The target is a bacterial beta-hydroxyacyl-ACP dehydratase, an enzyme of fatty acid synthesis. The site combines a largely hydrophobic surface of helices and loops with a strand whose backbone is open to hydrogen bonding.

Target sequence: MTEYWQDLKLEGKETSGRLVAKALFAPKSLWFSGHFPGYPIVPGVALLYLVAEVLRRGEAEGDRMTVESIRRVRFRQPVRPGDSLTVLVSTEEGGRDGAYLFRLLSGEETVCTGSVLARLDRSVDAR

Starting nanobody (VHH) sequence: QVQLVESGGGLVQAGGSLRLSCAASGFTTDDRLVHWYRQAPGKEREWVAAILWITGSTHYADSVKGRFTISRDNAKNTVYLQMNSLKPEDTAVYYCNVWHLDDDNDLNNYWGQGTQVTVSA

Every structure and binding effect described here is inferred by computation, and none is measured. Numbering is sequential along each chain rather than by an antibody scheme.

At the outset, the binder's CDR1 lies against target W31, V45 and Y49, while CDR2 reaches target Y4, L30, W31 and P43. CDR3 covers target L48 and F75 and pairs with the strand at I70. Each variant is compared with its parent sequence, the best design so far.

## Variant 1: R32W and G56N

Combining R32W in CDR1 with G56N in CDR2 is predicted to be neutral. The tryptophan only grazes target V45, as the arginine does. Binder N56 now rests on target F36, binder T55 meets target Y39, and binder S57 hydrogen-bonds to the target's F32 backbone. These extra contacts bring no net advantage, and the parent sequence stays.

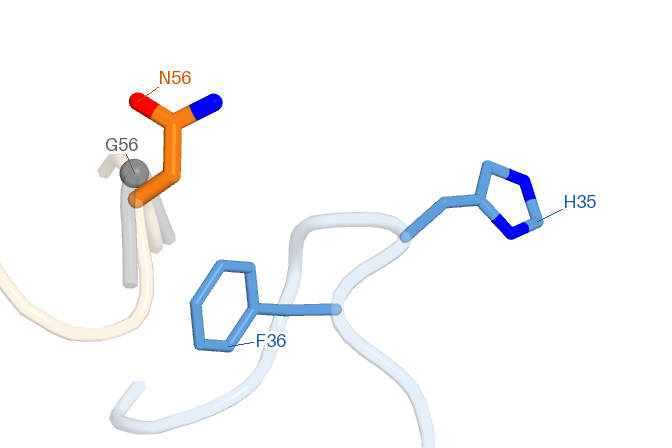
G56N near target H35 and F36, with the old residue in gray, the new in orange and the target's in blue. In every panel, a dashed line is a polar contact in that particular model; the text counts only contacts that most of the models share.

## Variant 2: L33D and N105L

L33D in CDR1 with N105L in CDR3 is predicted to be strongly deleterious. In the parent sequence, binder L33 nestles among target W31, V45 and Y49, and binder N105 lies on target V73 and F75. The variant cannot be placed reliably and is dropped. Burying aspartate among hydrophobic groups is a plausible cost, though either substitution could be responsible.

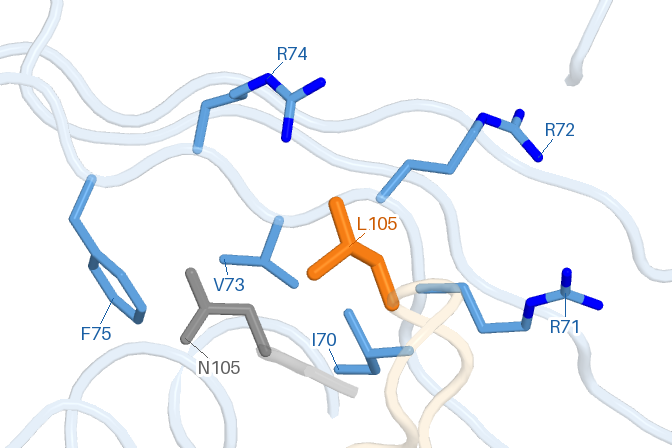
N105L, overlaid on the parent's pose, beside target I70 through F75.

## Variant 3: N109P

The CDR3 substitution N109P is predicted to be beneficial, and it enters the parent sequence. Asparagine brushes target T66, V67 and E68, and proline brushes just the latter two. Elsewhere, binder framework residue W47 gains contact with target M1. The local contacts explain little, but proline restricts backbone rotation and may help hold the loop in a suitable shape.

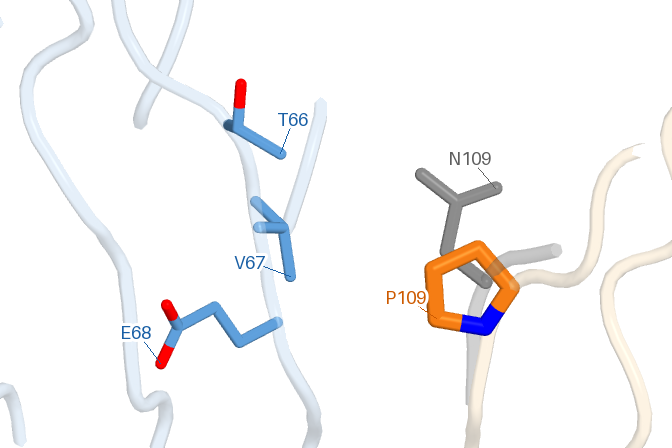
N109P beside target T66, V67 and E68.

## Variant 4: L33H and L107V

Together, L33H and the CDR3 substitution L107V are predicted to be strongly deleterious. Binder L33 contacts target W31 and Y49, while binder L107 fits against target L48 and I70 and shares a backbone hydrogen bond with I70. No dependable complex emerges, so both leucines stay. Histidine may be too polar, valine too short, or both.

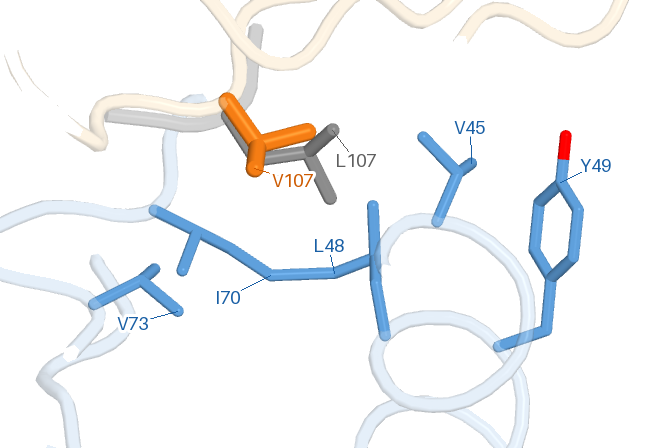
L107V among target V45, L48, Y49, I70 and V73.

## Variant 5: L33I and G56L

Pairing L33I with G56L is predicted to be deleterious. Isoleucine keeps target Y49 but exchanges target W31 for V45. The new leucine merely skims target G34, and binder I54 loses its contact with target P43. Branching closer to the backbone may make isoleucine a poorer fit, although its effect is not isolated. Neither substitution is kept.

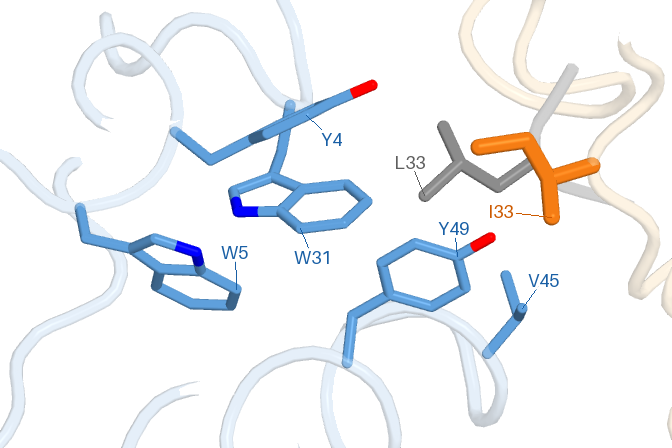
L33I among target Y4, W5, W31, V45 and Y49.

## Variant 6: R32K and N108R

R32K with N108R in CDR3 is predicted to be beneficial, and both are carried forward. Lysine remains at the fringe of target V45. Binder R108 settles against target S69, where asparagine makes only glancing contact with E68, S69 and R71.

That added packing may contribute, but the two substitutions are not separated. The gain comes even though binder W47 loses target M1, and binder N105 and D106 lose hydrogen bonds to the target backbone at V73 and R72.

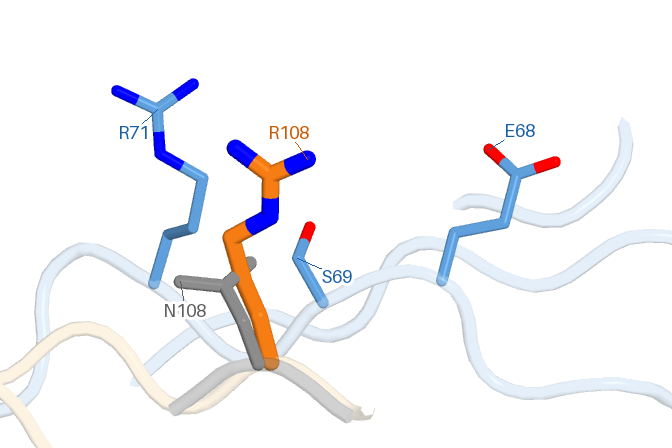
N108R beside target E68, S69 and R71.

## Variant 7: R108G

On its own, R108G is predicted to be strongly deleterious. It removes the side chain that lies on target S69, and the binder's placement becomes uncertain. Glycine also frees the backbone, so lost packing and a looser CDR3 are both plausible causes. Arginine is retained.

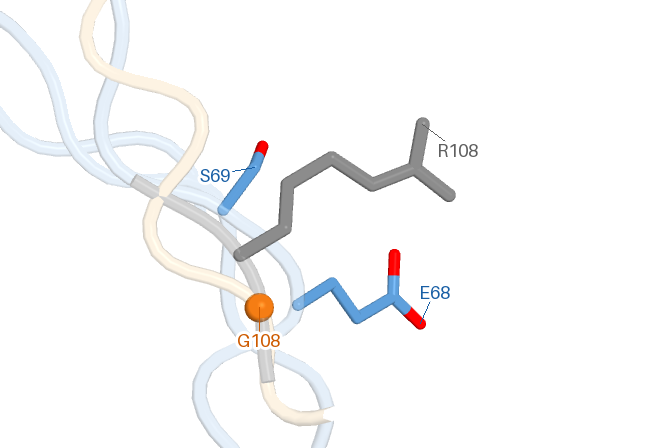
R108G, overlaid on the parent's pose, near target E68 and S69.

## Variant 8: D103S and N105D

The CDR3 pair D103S and N105D is predicted to be strongly deleterious and is discarded. Binder position 103 has no stable contact before or after. At 105, aspartate keeps target F75 but loses V73, and binder D31 loses a hydrogen bond to the target's G44 backbone. N105D is the likelier cause, since it brings a charge against nonpolar side chains.

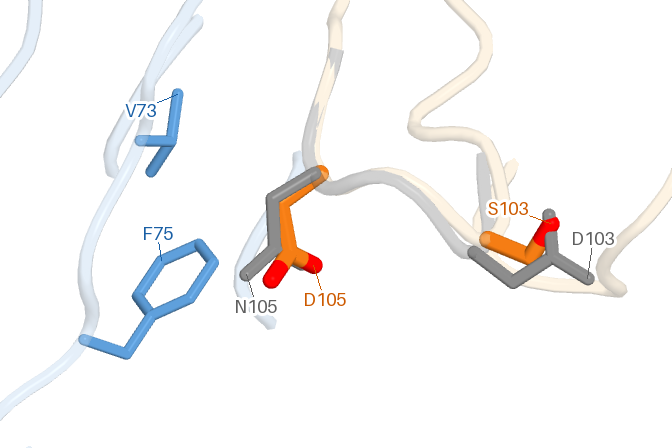
N105D and D103S, shown with target V73 and F75.

## Variant 9: L33F

L33F alone is predicted to be strongly deleterious. Leucine fits against target W31 and Y49, whereas phenylalanine yields no reliable arrangement and is not adopted. An aromatic ring might seem a natural partner for two aromatic neighbors, but it is probably too bulky or rigid for this space.

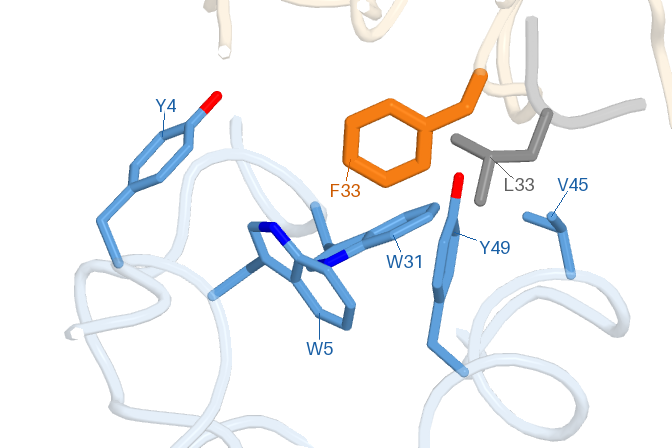
L33F among target Y4, W5, W31, V45 and Y49.

## Variant 10: L101S

In CDR3, L101S is predicted to be strongly deleterious. Binder L101 covers target G44, L48 and F75, and with serine the complex is no longer well defined. A small hydroxyl-bearing side chain would bury much less of this hydrophobic patch, which likely explains the loss. The parent sequence is unchanged.

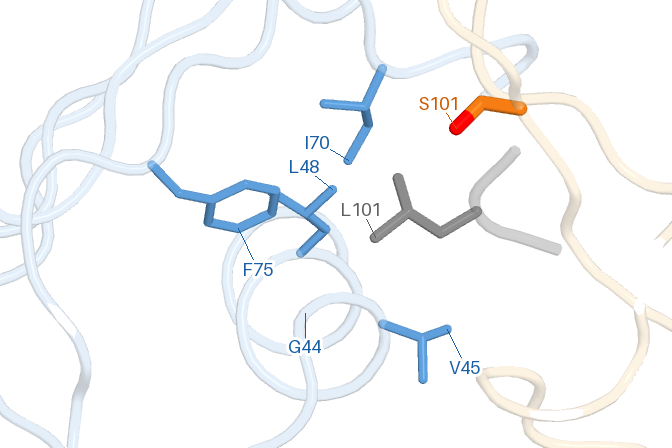
L101S, overlaid on the parent's pose, among target G44, V45, L48, I70 and F75.

## Variant 11: N105G

The single substitution N105G is predicted to be strongly deleterious. Glycine has no side chain to lay on target V73 and F75, and no convincing binding geometry results. Asparagine stays, perhaps supplying both packing and loop shape. The position's sensitivity suggests that N105L and N105D could also contribute to their variants' losses.

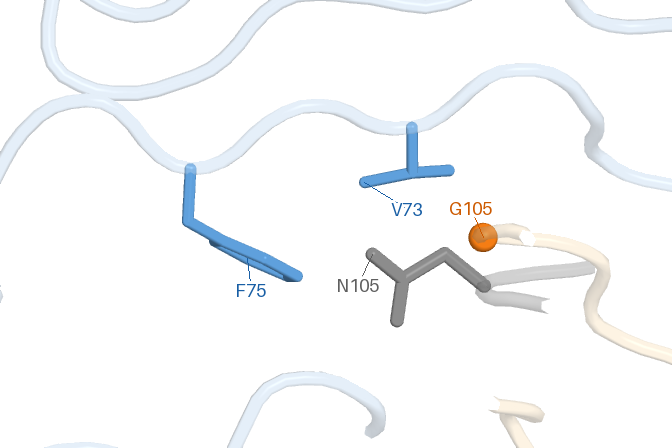
N105G beside target V73 and F75.

## Variant 12: L33Y

Introducing L33Y is predicted to be strongly deleterious. Leucine's contacts with target W31 and Y49 give way to an unresolved interface, and the variant is set aside. Tyrosine adds a hydroxyl to phenylalanine's ring and fares similarly, supporting the inference that room here is limited.

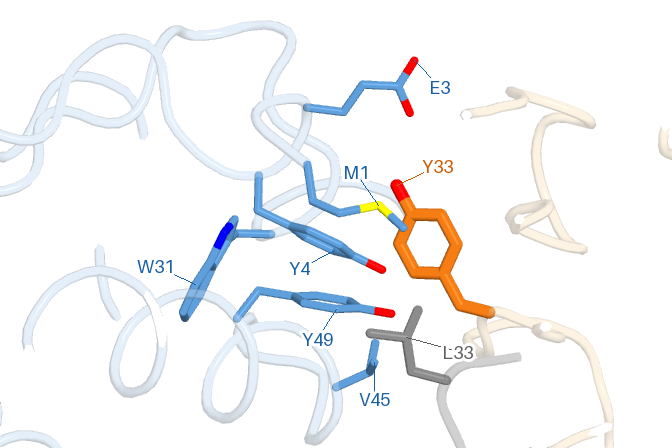
L33Y among target M1, E3, Y4, W31, V45 and Y49.

## Variant 13: L33V and P109Y

The combination of L33V and P109Y is predicted to be strongly deleterious. With no trustworthy model of the complex, the explanation rests on the old contacts. Valine may fall short of target W31 and Y49, while tyrosine removes proline's backbone constraint near target V67 and E68. Neither goes forward.

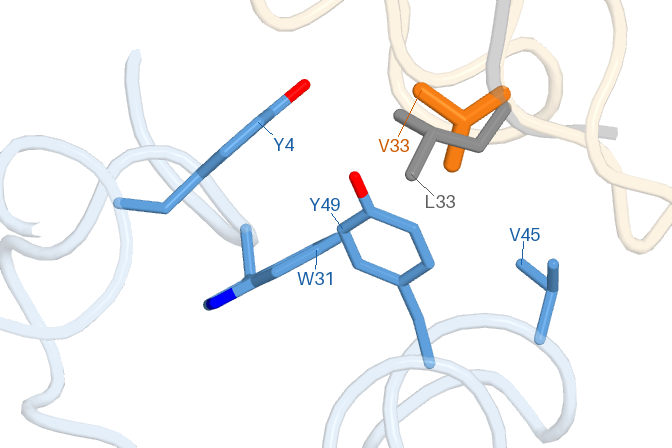
L33V, overlaid on the parent's pose, among target Y4, W31, V45 and Y49.

## Variant 14: L33F, L52P, R108N and P109N

Applied together, L33F, L52P, R108N and P109N are predicted to be strongly deleterious. The binder finds no clear placement, and the parent sequence stands. L33F could suffice, given its result alone. In addition, L52P removes a CDR2 leucine that contacts target W31 and P43, and the CDR3 substitutions restore the starting asparagines beside the target strand.

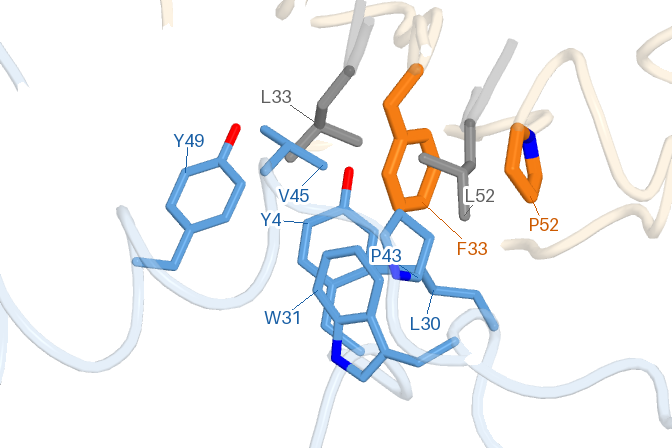
L33F and L52P with target Y4, L30, W31, P43, V45 and Y49.

## Variant 15: T55S, L101W, L107F and P109F

The set T55S, L101W, L107F and P109F is predicted to be strongly deleterious and is rejected. Binder W101 meets target Y39 and I41 in place of G44, L48 and F75. Binder F107 keeps target L48 and the I70 backbone bond, but trades packing on V45 and I70 for I41 and V73. Binder F109 lies along target V67, S69 and I70, while binder S55 loses threonine's faint contacts.

The whole binder shifts. Its A50 and H59 gain target W31 and its W99 gains target L48, but its D31 loses backbone hydrogen bonds to target G44 and V45. The larger rings may create new contacts at the price of a better overall fit.

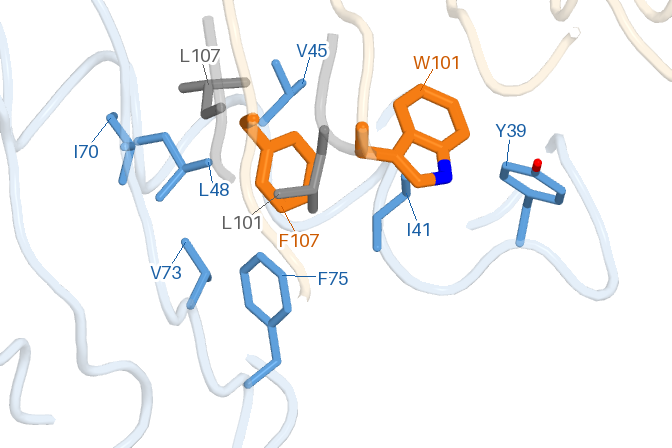
L107F and L101W with target Y39, I41, V45, L48, I70, V73 and F75.

## Variant 16: D102N, D103S, D104E and D106T

Changing CDR3 by D102N, D103S, D104E and D106T is predicted to be beneficial, and all four join the parent sequence. Binder positions 102 to 104 make no lasting target contact in either version. Binder T106 still leans on target R71 but gives up aspartate's salt bridge.

The contacts do not explain the gain. Removing three closely spaced negative charges may ease repulsion within the loop, though no single substitution can take the credit. The presence of D103S here also points further toward N105D as the problem in variant 8.

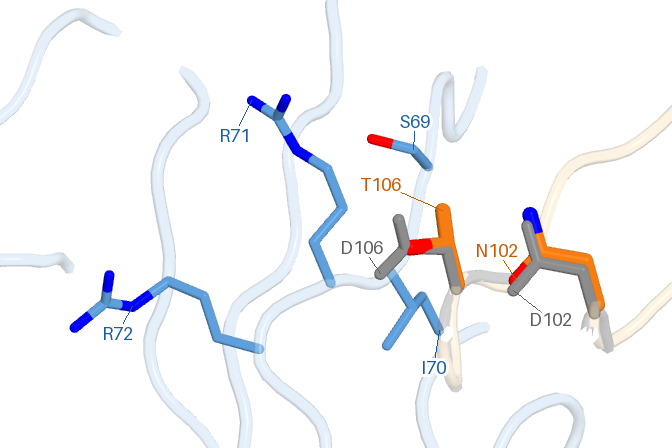
D106T and D102N, shown with target S69, I70, R71 and R72.

## Variant 17: L101E

L101E is predicted to be strongly deleterious. Leucine's fit against target G44, L48 and F75 is replaced by an uncertain interface, so leucine remains. A carboxylate is costly to strip of water, and the shared outcome with serine suggests that this patch needs a nonpolar partner.

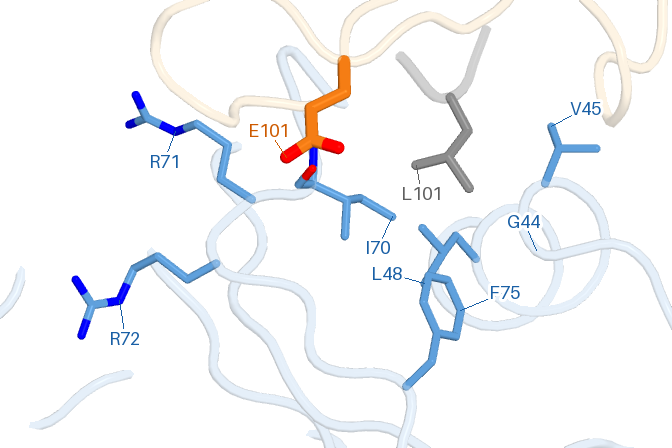
L101E, overlaid on the parent's pose, with target G44, V45, L48, I70, R71, R72 and F75.

## Variant 18: T29S, K32G, H100N and R108K

As a group, T29S, K32G, H100N and R108K are predicted to be strongly deleterious. The variant has no well-supported orientation and is not kept. In the parent sequence, binder T29 and H100 lack steady contacts and binder K32 only grazes target V45. Binder R108 rests on target S69, near the like charge of R71. Lysine may not reproduce that packing, or the other substitutions may disturb the loops; the contacts cannot decide.

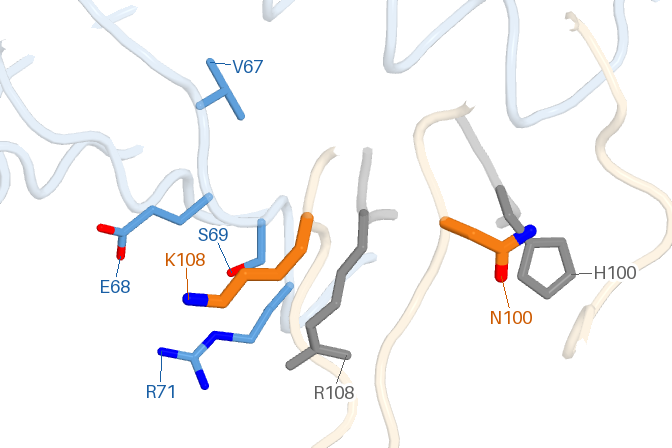
R108K and H100N, overlaid on the parent's pose, with target V67, E68, S69 and R71.

## What the predictions favor

The best design is variant 16, which is predicted to be far better than the start. It carries R32K, D102N, D103S, D104E, D106T, N108R and N109P.

Final sequence: QVQLVESGGGLVQAGGSLRLSCAASGFTTDDKLVHWYRQAPGKEREWVAAILWITGSTHYADSVKGRFTISRDNAKNTVYLQMNSLKPEDTAVYYCNVWHLNSENTLRPYWGQGTQVTVSA

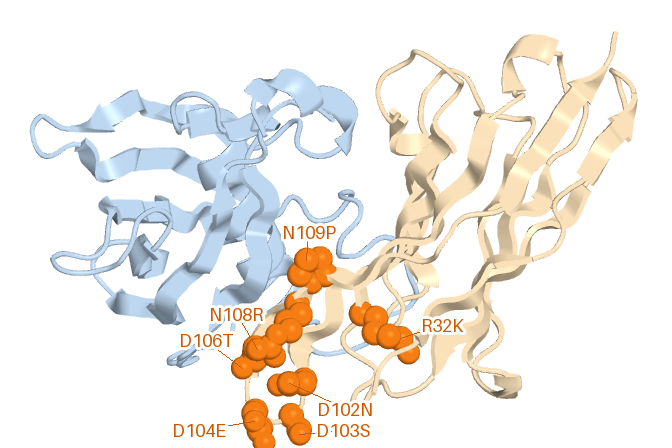
The final complex, with the target in pale blue, the binder in pale orange and side chains that differ from the start as orange spheres.

The predictions favor a core of medium-sized aliphatic side chains: binder L33 against target W31 and Y49, binder L101 against target G44, L48 and F75, and binder L107 against target V45, L48 and I70, with a backbone bond to I70. The case for L107 is less direct, since it is never changed alone. Binder N105 is preferred over target V73 and F75, and binder R108 beside target S69.

Around this core, binder D31 hydrogen-bonds to the target backbone at G44 and V45, binder H35 to target Y4, and binder S57 to target L30 and S33, while binder W99 covers target Y49, A52 and V67. These positions are not tested by substitution.

The predicted gains come at the margins, with proline at binder position 109, the K32 and R108 pair, and a less acidic CDR3. The substitutions to avoid are aromatic rings at binder position 33, small polar or acidic residues at 101, glycine at 105 or 108, probably a negative charge at 105, and several bulky rings added to CDR3 at once.